Student: A tyrosine sits on one strand of this site, among hydrophobic and charged neighbours. The target is a Cupin 2 conserved barrel domain-containing protein from Streptomyces, and the binder is an antibody Fv.

Target sequence: MHAVLRDRVQNAAAESEVYRIRIQSGAVQCSAHVPCAEEHLLVFSGTARVGPASAPFEVSPGSHARWAADVPHQYEAVGSDVEGVLVVRYPVE

Starting design: VH: QVQLVESGGGLVQPGGSLRLSCAASGFTFSRHYMSWVRQAPGKGLEWVSAIGGYDGDTYYADSVKGRFTISRDNSKNTLYLQMNSLRAEDTAVYYCARIGGRFFWASYLDVWGQGTLVTVSS VL: QSALTQPASVSGSPGQSITISCTGTSSNIGYDANVSWYQQHPGKAPKLMIYGDSRRPSGVSNRFSGSKSGNTASLTISGLQAGDEADYYCSSVDFSRNQPVFGTGTKVEIK

Predicted complex (target, then binder):
Amino acid sequence: MHAVLRDRVQNAAAESEVYRIRIQSGAVQCSAHVPCAEEHLLVFSGTARVGPASAPFEVSPGSHARWAADVPHQYEAVGSDVEGVLVVRYPVE
Amino acid sequence: QVQLVESGGGLVQPGGSLRLSCAASGFTFSRHYMSWVRQAPGKGLEWVSAIGGYDGDTYYADSVKGRFTISRDNSKNTLYLQMNSLRAEDTAVYYCARIGGRFFWASYLDVWGQGTLVTVSS
Amino acid sequence: QSALTQPASVSGSPGQSITISCTGTSSNIGYDANVSWYQQHPGKAPKLMIYGDSRRPSGVSNRFSGSKSGNTASLTISGLQAGDEADYYCSSVDFSRNQPVFGTGTKVEIK
Repeated sequence: MHAVLRDRVQNAAAESEVYRIRIQSGAVQCSAHVPCAEEHLLVFSGTARVGPASAPFEVSPGSHARWAADVPHQYEAVGSDVEGVLVVRYPVE
Repeated sequence: QVQLVESGGGLVQPGGSLRLSCAASGFTFSRHYMSWVRQAPGKGLEWVSAIGGYDGDTYYADSVKGRFTISRDNSKNTLYLQMNSLRAEDTAVYYCARIGGRFFWASYLDVWGQGTLVTVSS
Repeated sequence: QSALTQPASVSGSPGQSITISCTGTSSNIGYDANVSWYQQHPGKAPKLMIYGDSRRPSGVSNRFSGSKSGNTASLTISGLQAGDEADYYCSSVDFSRNQPVFGTGTKVEIK
């Protein structure tokens, strides 16, 4: 998975990082972030298989998904490459 | 204050081993990717390795794969670099650095230590 | 090894503006990978000046600005001062190598 930072927004409670992402076909990326982190994905093209590594789910183009990112989770492209926007939101330190 | 302090540099013979440490303070260490960057005398910056905060994912430059091992102890706020099979070309100042973003691929190094010198010579 | 090319040196007069180029490939800057810039004075650690192509960290003067187009990123320093004499490095992730790469470095000289 490749990620390009597009924006970074902070308020008193949380910080959000906005990434343009590409998930390469045939690749699986696993990750876990800071406590109480969550992620949002909007898919532009391709079908993504994302979410908790124990129970991942598919996201179609034009669809949005949200999952807890403070547990092991994955990003996978099903068939073709996936293009989308990923928002990572976590508590301010 | 946010601070990184490296230690463990020194003179070592080719084929030898050395372990670098980096003590972190003033921020939540476990939330950040951490990195090692080196600079040979009179030369530019060369990325060496990185490690994730909670997931522990590790990344290595091709020049050090199989010889260097990055690790961290979040309970001690300490980053490590175990360097084995050292070569003359590994001679450099080694910097500990904090990655500011949450993804390695969008990484930038927002906090740097002062560096520790490693000299590999007979 | 460097994947990003910078001029060896750039010079300017006090108060003028200079621009440092950083040229990559389609697998890094040309793929729209983020560019960061670092200032390094002799004997000192590098300092982050620009991240995310054009964002300034807190405490960095607005005399420093970054831009990116095609395979090339640029750092512009306006109102040159003696304290700006240093080495400057760009950096970007190379997605074909799955690793960060630094530029070759540029020495900025004030005349």

Tutor: Every structure and binding outcome here is a computational prediction, and none comes from an assay. Numbering is sequential along each chain. H: and L: mark the antibody's heavy and light chains, while target residues, like that tyrosine, Tyr19, have no prefix.

Student: What happens with H:Arg31 to Asp, H:Tyr59 to Trp and H:Gly101 to Trp?

Tutor: H:Arg31, in CDR-H1, lies against Val34, Tyr90 and Glu93 and hydrogen-bonds to the Pro91 backbone. H:Tyr59 has no lasting contact, and H:Gly101 grazes Glu17 and Tyr19. Computed binding goes down sharply. No reliable pose emerges, so charge repulsion near Glu93 and crowding near Tyr19 are only guesses.

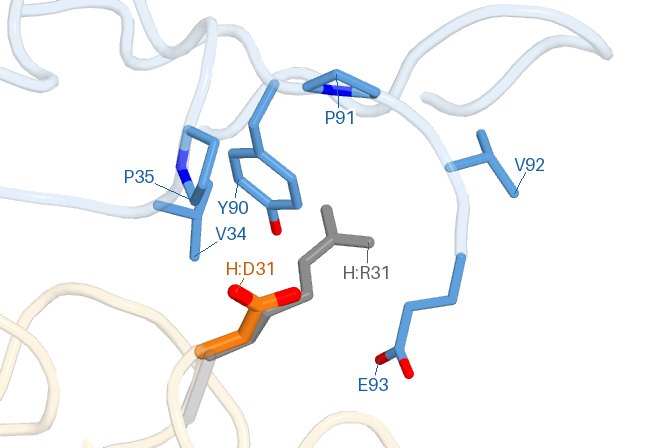
H:Arg31 to Asp, overlaid on the earlier pose near Val34, Tyr90 and Glu93, with the old side chain gray, the new one orange and target residues blue. Dashes in these pictures mark polar contacts in a single prediction; the text goes by what most predictions agree on, which may be fewer bonds.

Student: And L:Asp32 to Trp with L:Phe95 to Thr?

Tutor: L:Asp32, in CDR-L1, forms a salt bridge with Arg6, and L:Phe95, in CDR-L3, rests on His2. This design comes out ahead in the prediction and becomes the best design so far. The tryptophan spreads over His2, Ala3, Val4, Arg20, Ile21 and Arg22, while the threonine hardly reaches His2. Covering that broad strand surface probably outweighs the lost salt bridge, though the substitutions come together.

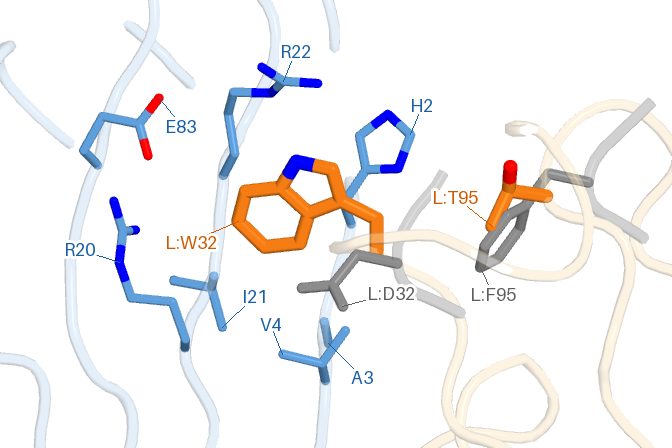
L:Asp32 to Trp and L:Phe95 to Thr near His2, Val4 and Arg20, with the old binder overlaid on the new pose.

Student: From there, what about L:Tyr31 to Asp and L:Trp32 to Asp?

Tutor: L:Tyr31 hydrogen-bonds to Arg6 and leans on it and Arg20, beside the tryptophan's patch. Predicted binding is much weaker. L:Asp31 makes a backbone hydrogen bond with Arg6 and L:Asp32 pairs with Arg22, but matching the charges apparently cannot replace aromatic packing.

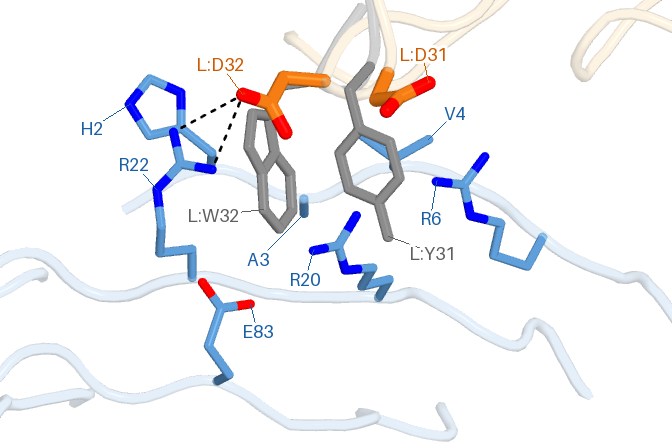
L:Tyr31 to Asp and L:Trp32 to Asp beside Arg6, Arg20 and Arg22.

Student: How about L:Tyr31 to His with L:Gly52 to Ala?

Tutor: The tyrosine contacts Arg6 and Arg20, and L:Gly52, in CDR-L2, skims Leu5. Computed binding is essentially unchanged, and neither substitution is kept. The histidine only brushes Val4 and Arg6, while the alanine settles against Leu5, so a small loss and gain may cancel.

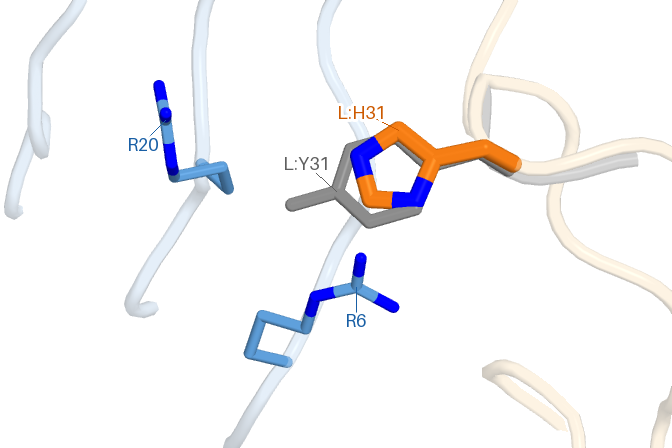
L:Tyr31 to His near Arg6 and Arg20.

Student: What do H:Phe103 to Ile and L:Ala33 to Phe do?

Tutor: H:Phe103, in CDR-H3, nestles among Met1, Ala3, Tyr19, Tyr75 and Leu86, and L:Ala33 just reaches Val4. The design underperforms in silico. The isoleucine touches only Tyr19 and Val88, and L:Phe33 meets His2. The smaller side chain at H:103 probably fills the hydrophobic pocket less well.

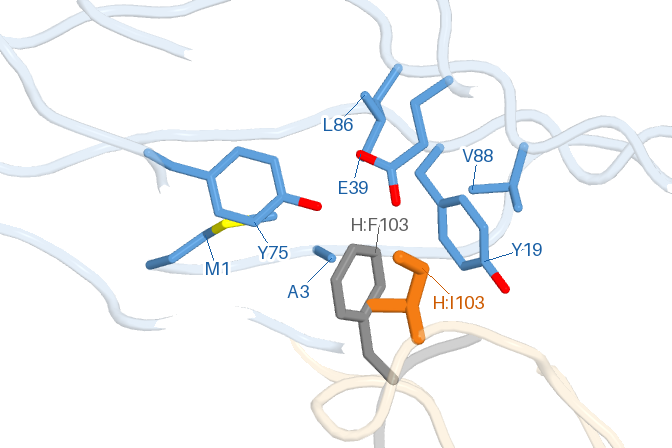
H:Phe103 to Ile among Tyr19, Tyr75, Leu86 and Val88.

Student: And L:Trp32 to Gly alone?

Tutor: That removes the ring covering His2 through Val4 and Arg20 through Arg22. Computed binding goes down. Glycine keeps only a glancing contact with Val4, and neighbouring L:Tyr31 stops resting on Arg6 and Arg20. This isolated substitution supports a real contribution from the tryptophan.

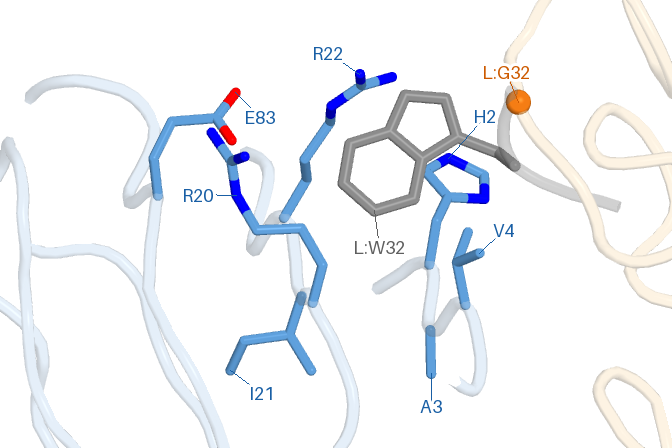
L:Trp32 to Gly beside His2, Val4, Arg20 and Arg22.

Student: What about H:Arg31 to Tyr with L:Gly52 to Ala?

Tutor: Here the arginine hydrogen-bonds to the Pro91 backbone and lies against Glu93, while the glycine skims Leu5. The pair comes out behind in the prediction. H:Tyr31 touches Val34, Pro35 and Glu93, and the alanine hardly engages Leu5. Losing the positive charge may matter, as may H:Arg102 losing contacts with Tyr19, Ser31 and Val34.

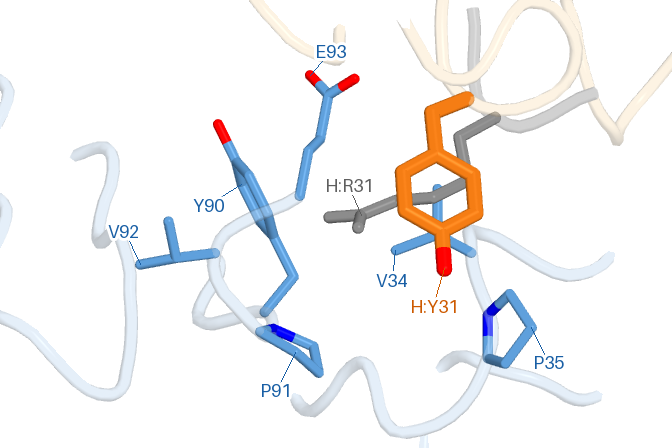
H:Arg31 to Tyr near Val34, Pro35, Pro91 and Glu93.

Student: How does H:Tyr54 to Asn fare?

Tutor: This CDR-H2 tyrosine rests on His33 and Pro35 in a target loop. Predicted binding stays about level, so the best design so far keeps its tyrosine. Asparagine still touches His33 and adds a hydrogen bond to it, plausibly an even trade for the ring.

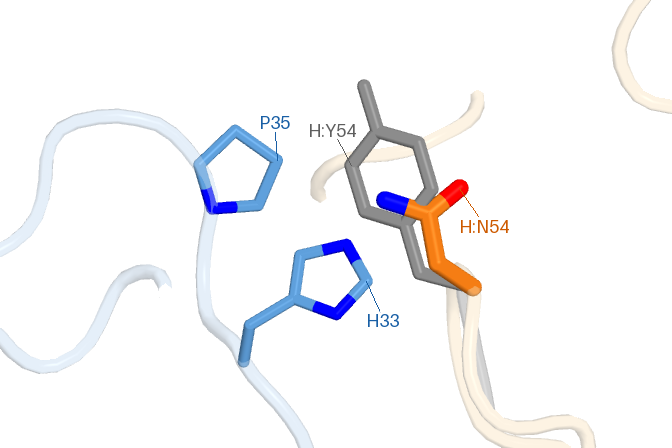
H:Tyr54 to Asn beside His33 and Pro35.

Student: Suppose H:Tyr54 to Asn comes with H:His32 to Tyr and H:Trp105 to Ile?

Tutor: Besides those H:Tyr54 contacts, H:His32 hydrogen-bonds to Glu93 and H:Trp105 leans on Gln29. The combination outperforms the best design so far in silico, and all three substitutions carry forward. H:Asn54 hydrogen-bonds to both the backbone and side chain of His33, H:Ile105 sits against Ala3, and H:Tyr32 has no stable partner. Since the asparagine alone changes little, the gain presumably needs at least one of the others.

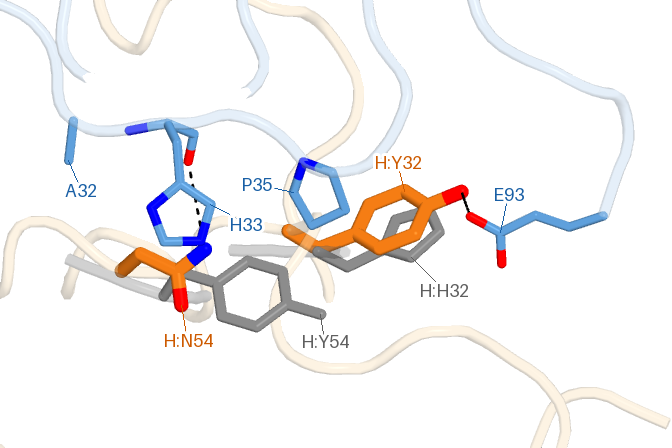
H:Tyr54 to Asn and H:His32 to Tyr with His33, Pro35 and Glu93.

Student: What follows from H:Arg102 to Tyr and L:Tyr51 to Ser?

Tutor: H:Arg102, in CDR-H3, forms a salt bridge with Glu39, hydrogen-bonds to Ser31, His73 and Tyr75, and lies along Tyr19, Val34 and Val88. It also has backbone hydrogen bonds with Glu17 and Tyr19. Framework residue L:Tyr51 covers Leu5 and Arg8. Computed binding goes down steeply. H:Tyr102 keeps the backbone bonds and hydrogen-bonds to Glu39 and His73, but offers no charge, while the serine loses touch with the target. Either loss could be responsible.

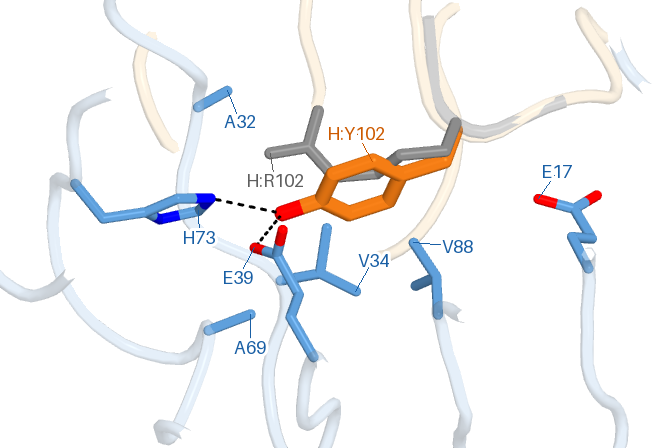
H:Arg102 to Tyr among Val34, Glu39, His73 and Val88.

Student: And H:Gly101 to Ala?

Tutor: This CDR-H3 glycine grazes Glu17 and Tyr19. Predicted binding is stronger, making this the best design so far. Alanine touches the same pair just as lightly, so its contacts don't explain the gain. Being less flexible than glycine, it may steady the loop carrying H:Arg102 and H:Phe103.

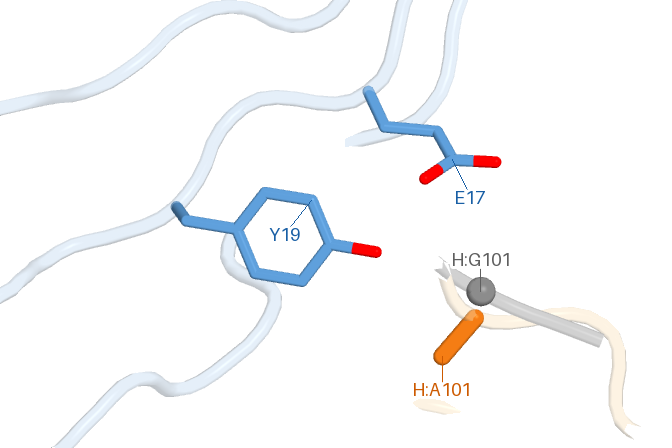
H:Gly101 to Ala beside Glu17 and Tyr19.

Student: What about H:Thr28 to Arg, H:Arg102 to Met and L:Tyr31 to Met?

Tutor: H:Thr28 rests on Pro35, H:Arg102 holds its network around Glu39, and L:Tyr31 hydrogen-bonds with Arg6 and Arg20. The design comes out far behind in the prediction. H:Arg28 gains a salt bridge with Glu93, but L:Met31 makes only faint contact. H:Met102 keeps the backbone bonds and some packing, yet cannot make arginine's polar side-chain interactions, a likely part of the cost.

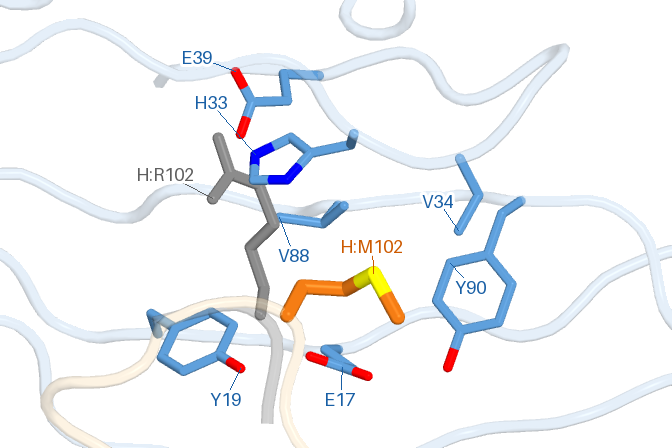
H:Arg102 to Met near Glu17, Val34, Glu39 and Tyr90.

Student: How do L:Tyr31 to Gln and L:Tyr51 to Trp compare?

Tutor: The first tyrosine engages Arg6 and Arg20, the second Leu5 and Arg8. Predicted binding is weaker. L:Trp51 keeps both partners and adds Asp7, whereas the glutamine merely brushes Val4. The lost L:Tyr31 contacts may be the reason, but a poor fit of the larger ring is also possible.

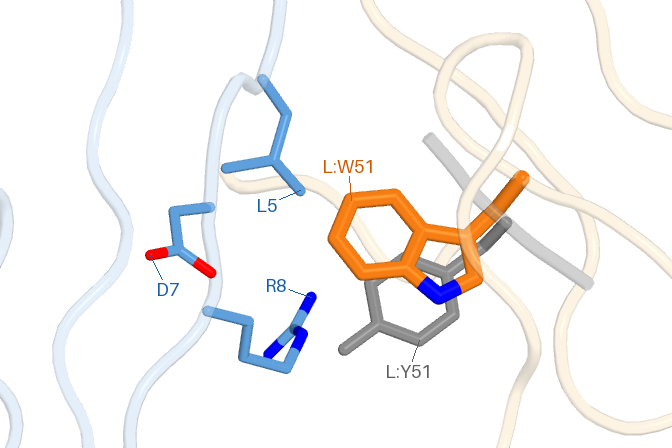
L:Tyr51 to Trp beside Leu5, Asp7 and Arg8.

Student: And H:Asp55 to Ser, H:Ala101 to Pro and H:Phe103 to Tyr?

Tutor: H:Asp55, in CDR-H2, touches Ala32 and hydrogen-bonds to its backbone. H:Ala101 skims Glu17 and Tyr19, and H:Phe103 occupies its hydrophobic pocket. This design underperforms badly in silico. The serine loses Ala32, and the proline's contacts remain slight. H:Tyr103 hydrogen-bonds to Glu39 and Tyr75 but leaves Met1 and Ala3. Lost contacts, a loop strained by proline or the cost of burying a hydroxyl could each contribute.

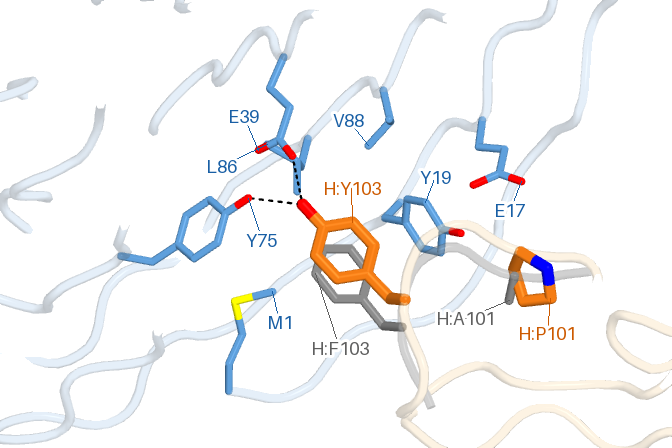
H:Phe103 to Tyr and H:Ala101 to Pro near Glu17, Tyr19, Glu39 and Tyr75.

Student: What happens with H:Ser30 to Asp, H:Arg31 to Lys and L:Trp32 to Arg?

Tutor: H:Ser30 just reaches Pro35. H:Arg31 now pairs with Glu15 and lies against Pro35 and Tyr90, and L:Trp32 covers its strand patch. Computed binding goes down a long way, with no dependable pose to inspect. An arginine facing Arg20 and Arg22 might add repulsion to the loss of the ring.

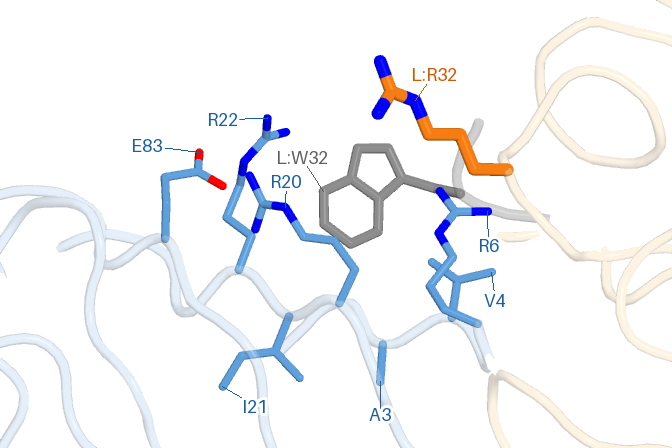
L:Trp32 to Arg, overlaid on the earlier pose near Arg6, Arg20 and Arg22.

Student: What does H:Asp55 to Gly do?

Tutor: It removes the side chain bonded to the Ala32 backbone. The design comes out behind in the prediction. Glycine makes no lasting contact, and adjacent H:Asn54 loses its bond to the His33 backbone, suggesting that the aspartate helps hold CDR-H2 against this target loop.

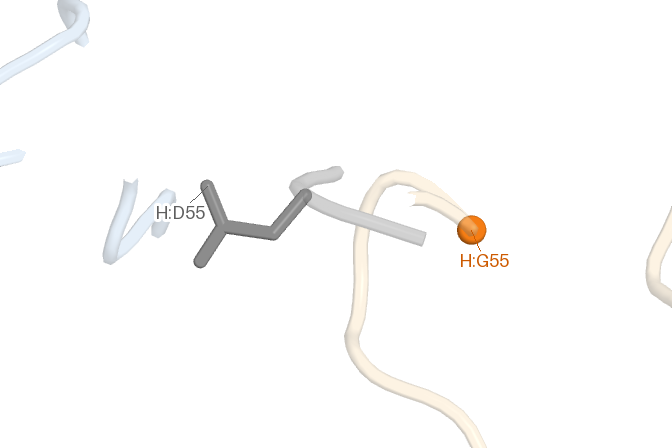
H:Asp55 to Gly, with the old binder overlaid on the new pose and no target residue near enough to draw.

Student: And H:Asp55 to Leu?

Tutor: The same Ala32 contact is at stake. Predicted binding is far weaker. Leucine lies against Cys30, Ser31 and Ala32, but its side chain cannot hydrogen-bond, and H:Arg31 loses its salt bridge with Glu15. Nonpolar bulk here seems to shift the heavy chain's fit as well as sacrifice the bond.

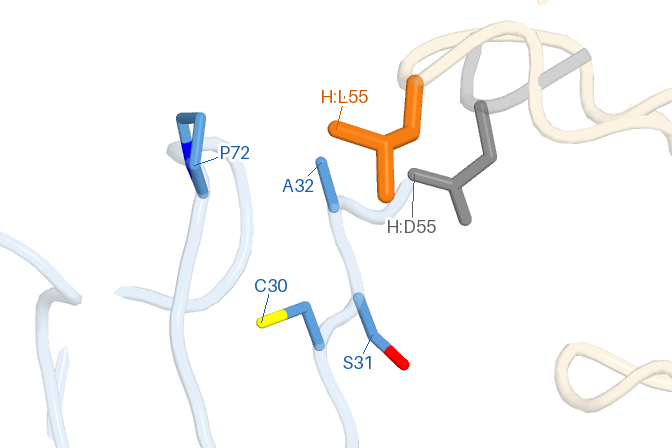
H:Asp55 to Leu beside Cys30, Ser31 and Ala32.

Student: What about H:Arg102 to Val with L:Trp32 to Ser?

Tutor: The arginine reaches Glu39 and its polar neighbours, and the tryptophan spans His2, Val4 and Arg20 through Arg22. The pair greatly underperforms in silico, and its pose is too uncertain to read. Short side chains probably cannot supply either set of contacts.

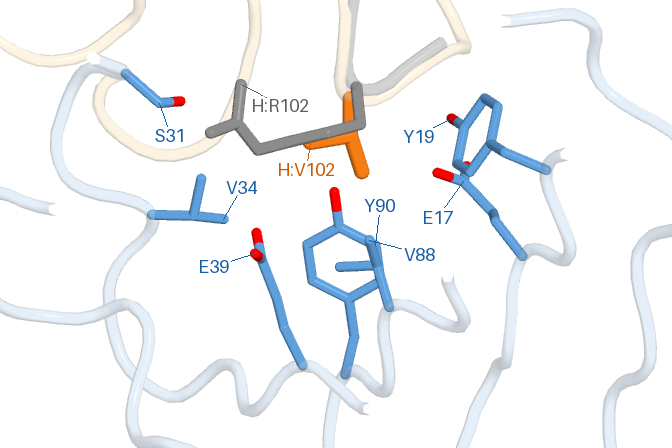
H:Arg102 to Val near Tyr19, Ser31, Val34 and Glu39.

Student: Which design is best overall?

Tutor: The one carrying L:Asp32 to Trp, L:Phe95 to Thr, H:His32 to Tyr, H:Tyr54 to Asn, H:Trp105 to Ile and H:Gly101 to Ala. Its predicted binding is far stronger than the starting design's, and its interface is modelled with confidence.

Final design: VH: QVQLVESGGGLVQPGGSLRLSCAASGFTFSRYYMSWVRQAPGKGLEWVSAIGGNDGDTYYADSVKGRFTISRDNSKNTLYLQMNSLRAEDTAVYYCARIGARFFIASYLDVWGQGTLVTVSS VL: QSALTQPASVSGSPGQSITISCTGTSSNIGYWANVSWYQQHPGKAPKLMIYGDSRRPSGVSNRFSGSKSGNTASLTISGLQAGDEADYYCSSVDTSRNQPVFGTGTKVEIK

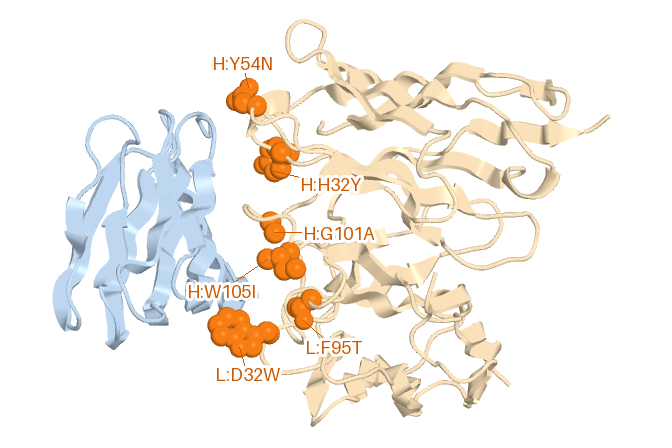
The whole final complex, with the target pale blue, the binder pale orange and side chains that differ from the start as orange spheres.

Student: So what does this target want from a binder?

Tutor: The predictions favor a CDR-H3 with a long, positive arginine at H:102 reaching Glu39 and a phenylalanine at H:103 in the hydrophobic pocket by Tyr19, although both positions change only alongside others. Single substitutions support alanine over glycine at H:101, aspartate at H:55 for the Ala32 backbone, and a broad tryptophan at L:32 across the strands. Around these, the favored design has H:Arg31 pairing with Glu15, H:Asn54 bonding to His33, and tyrosines at L:31 and L:51 against Arg20 and Leu5 respectively.

The predictions disfavor designs that trade the CDR-L1 aromatics for charges, even complementary ones, remove the charge at H:102, or put leucine or glycine at H:55. Extra contacts do not reliably make up for losing a well-placed ring or hydrogen bond.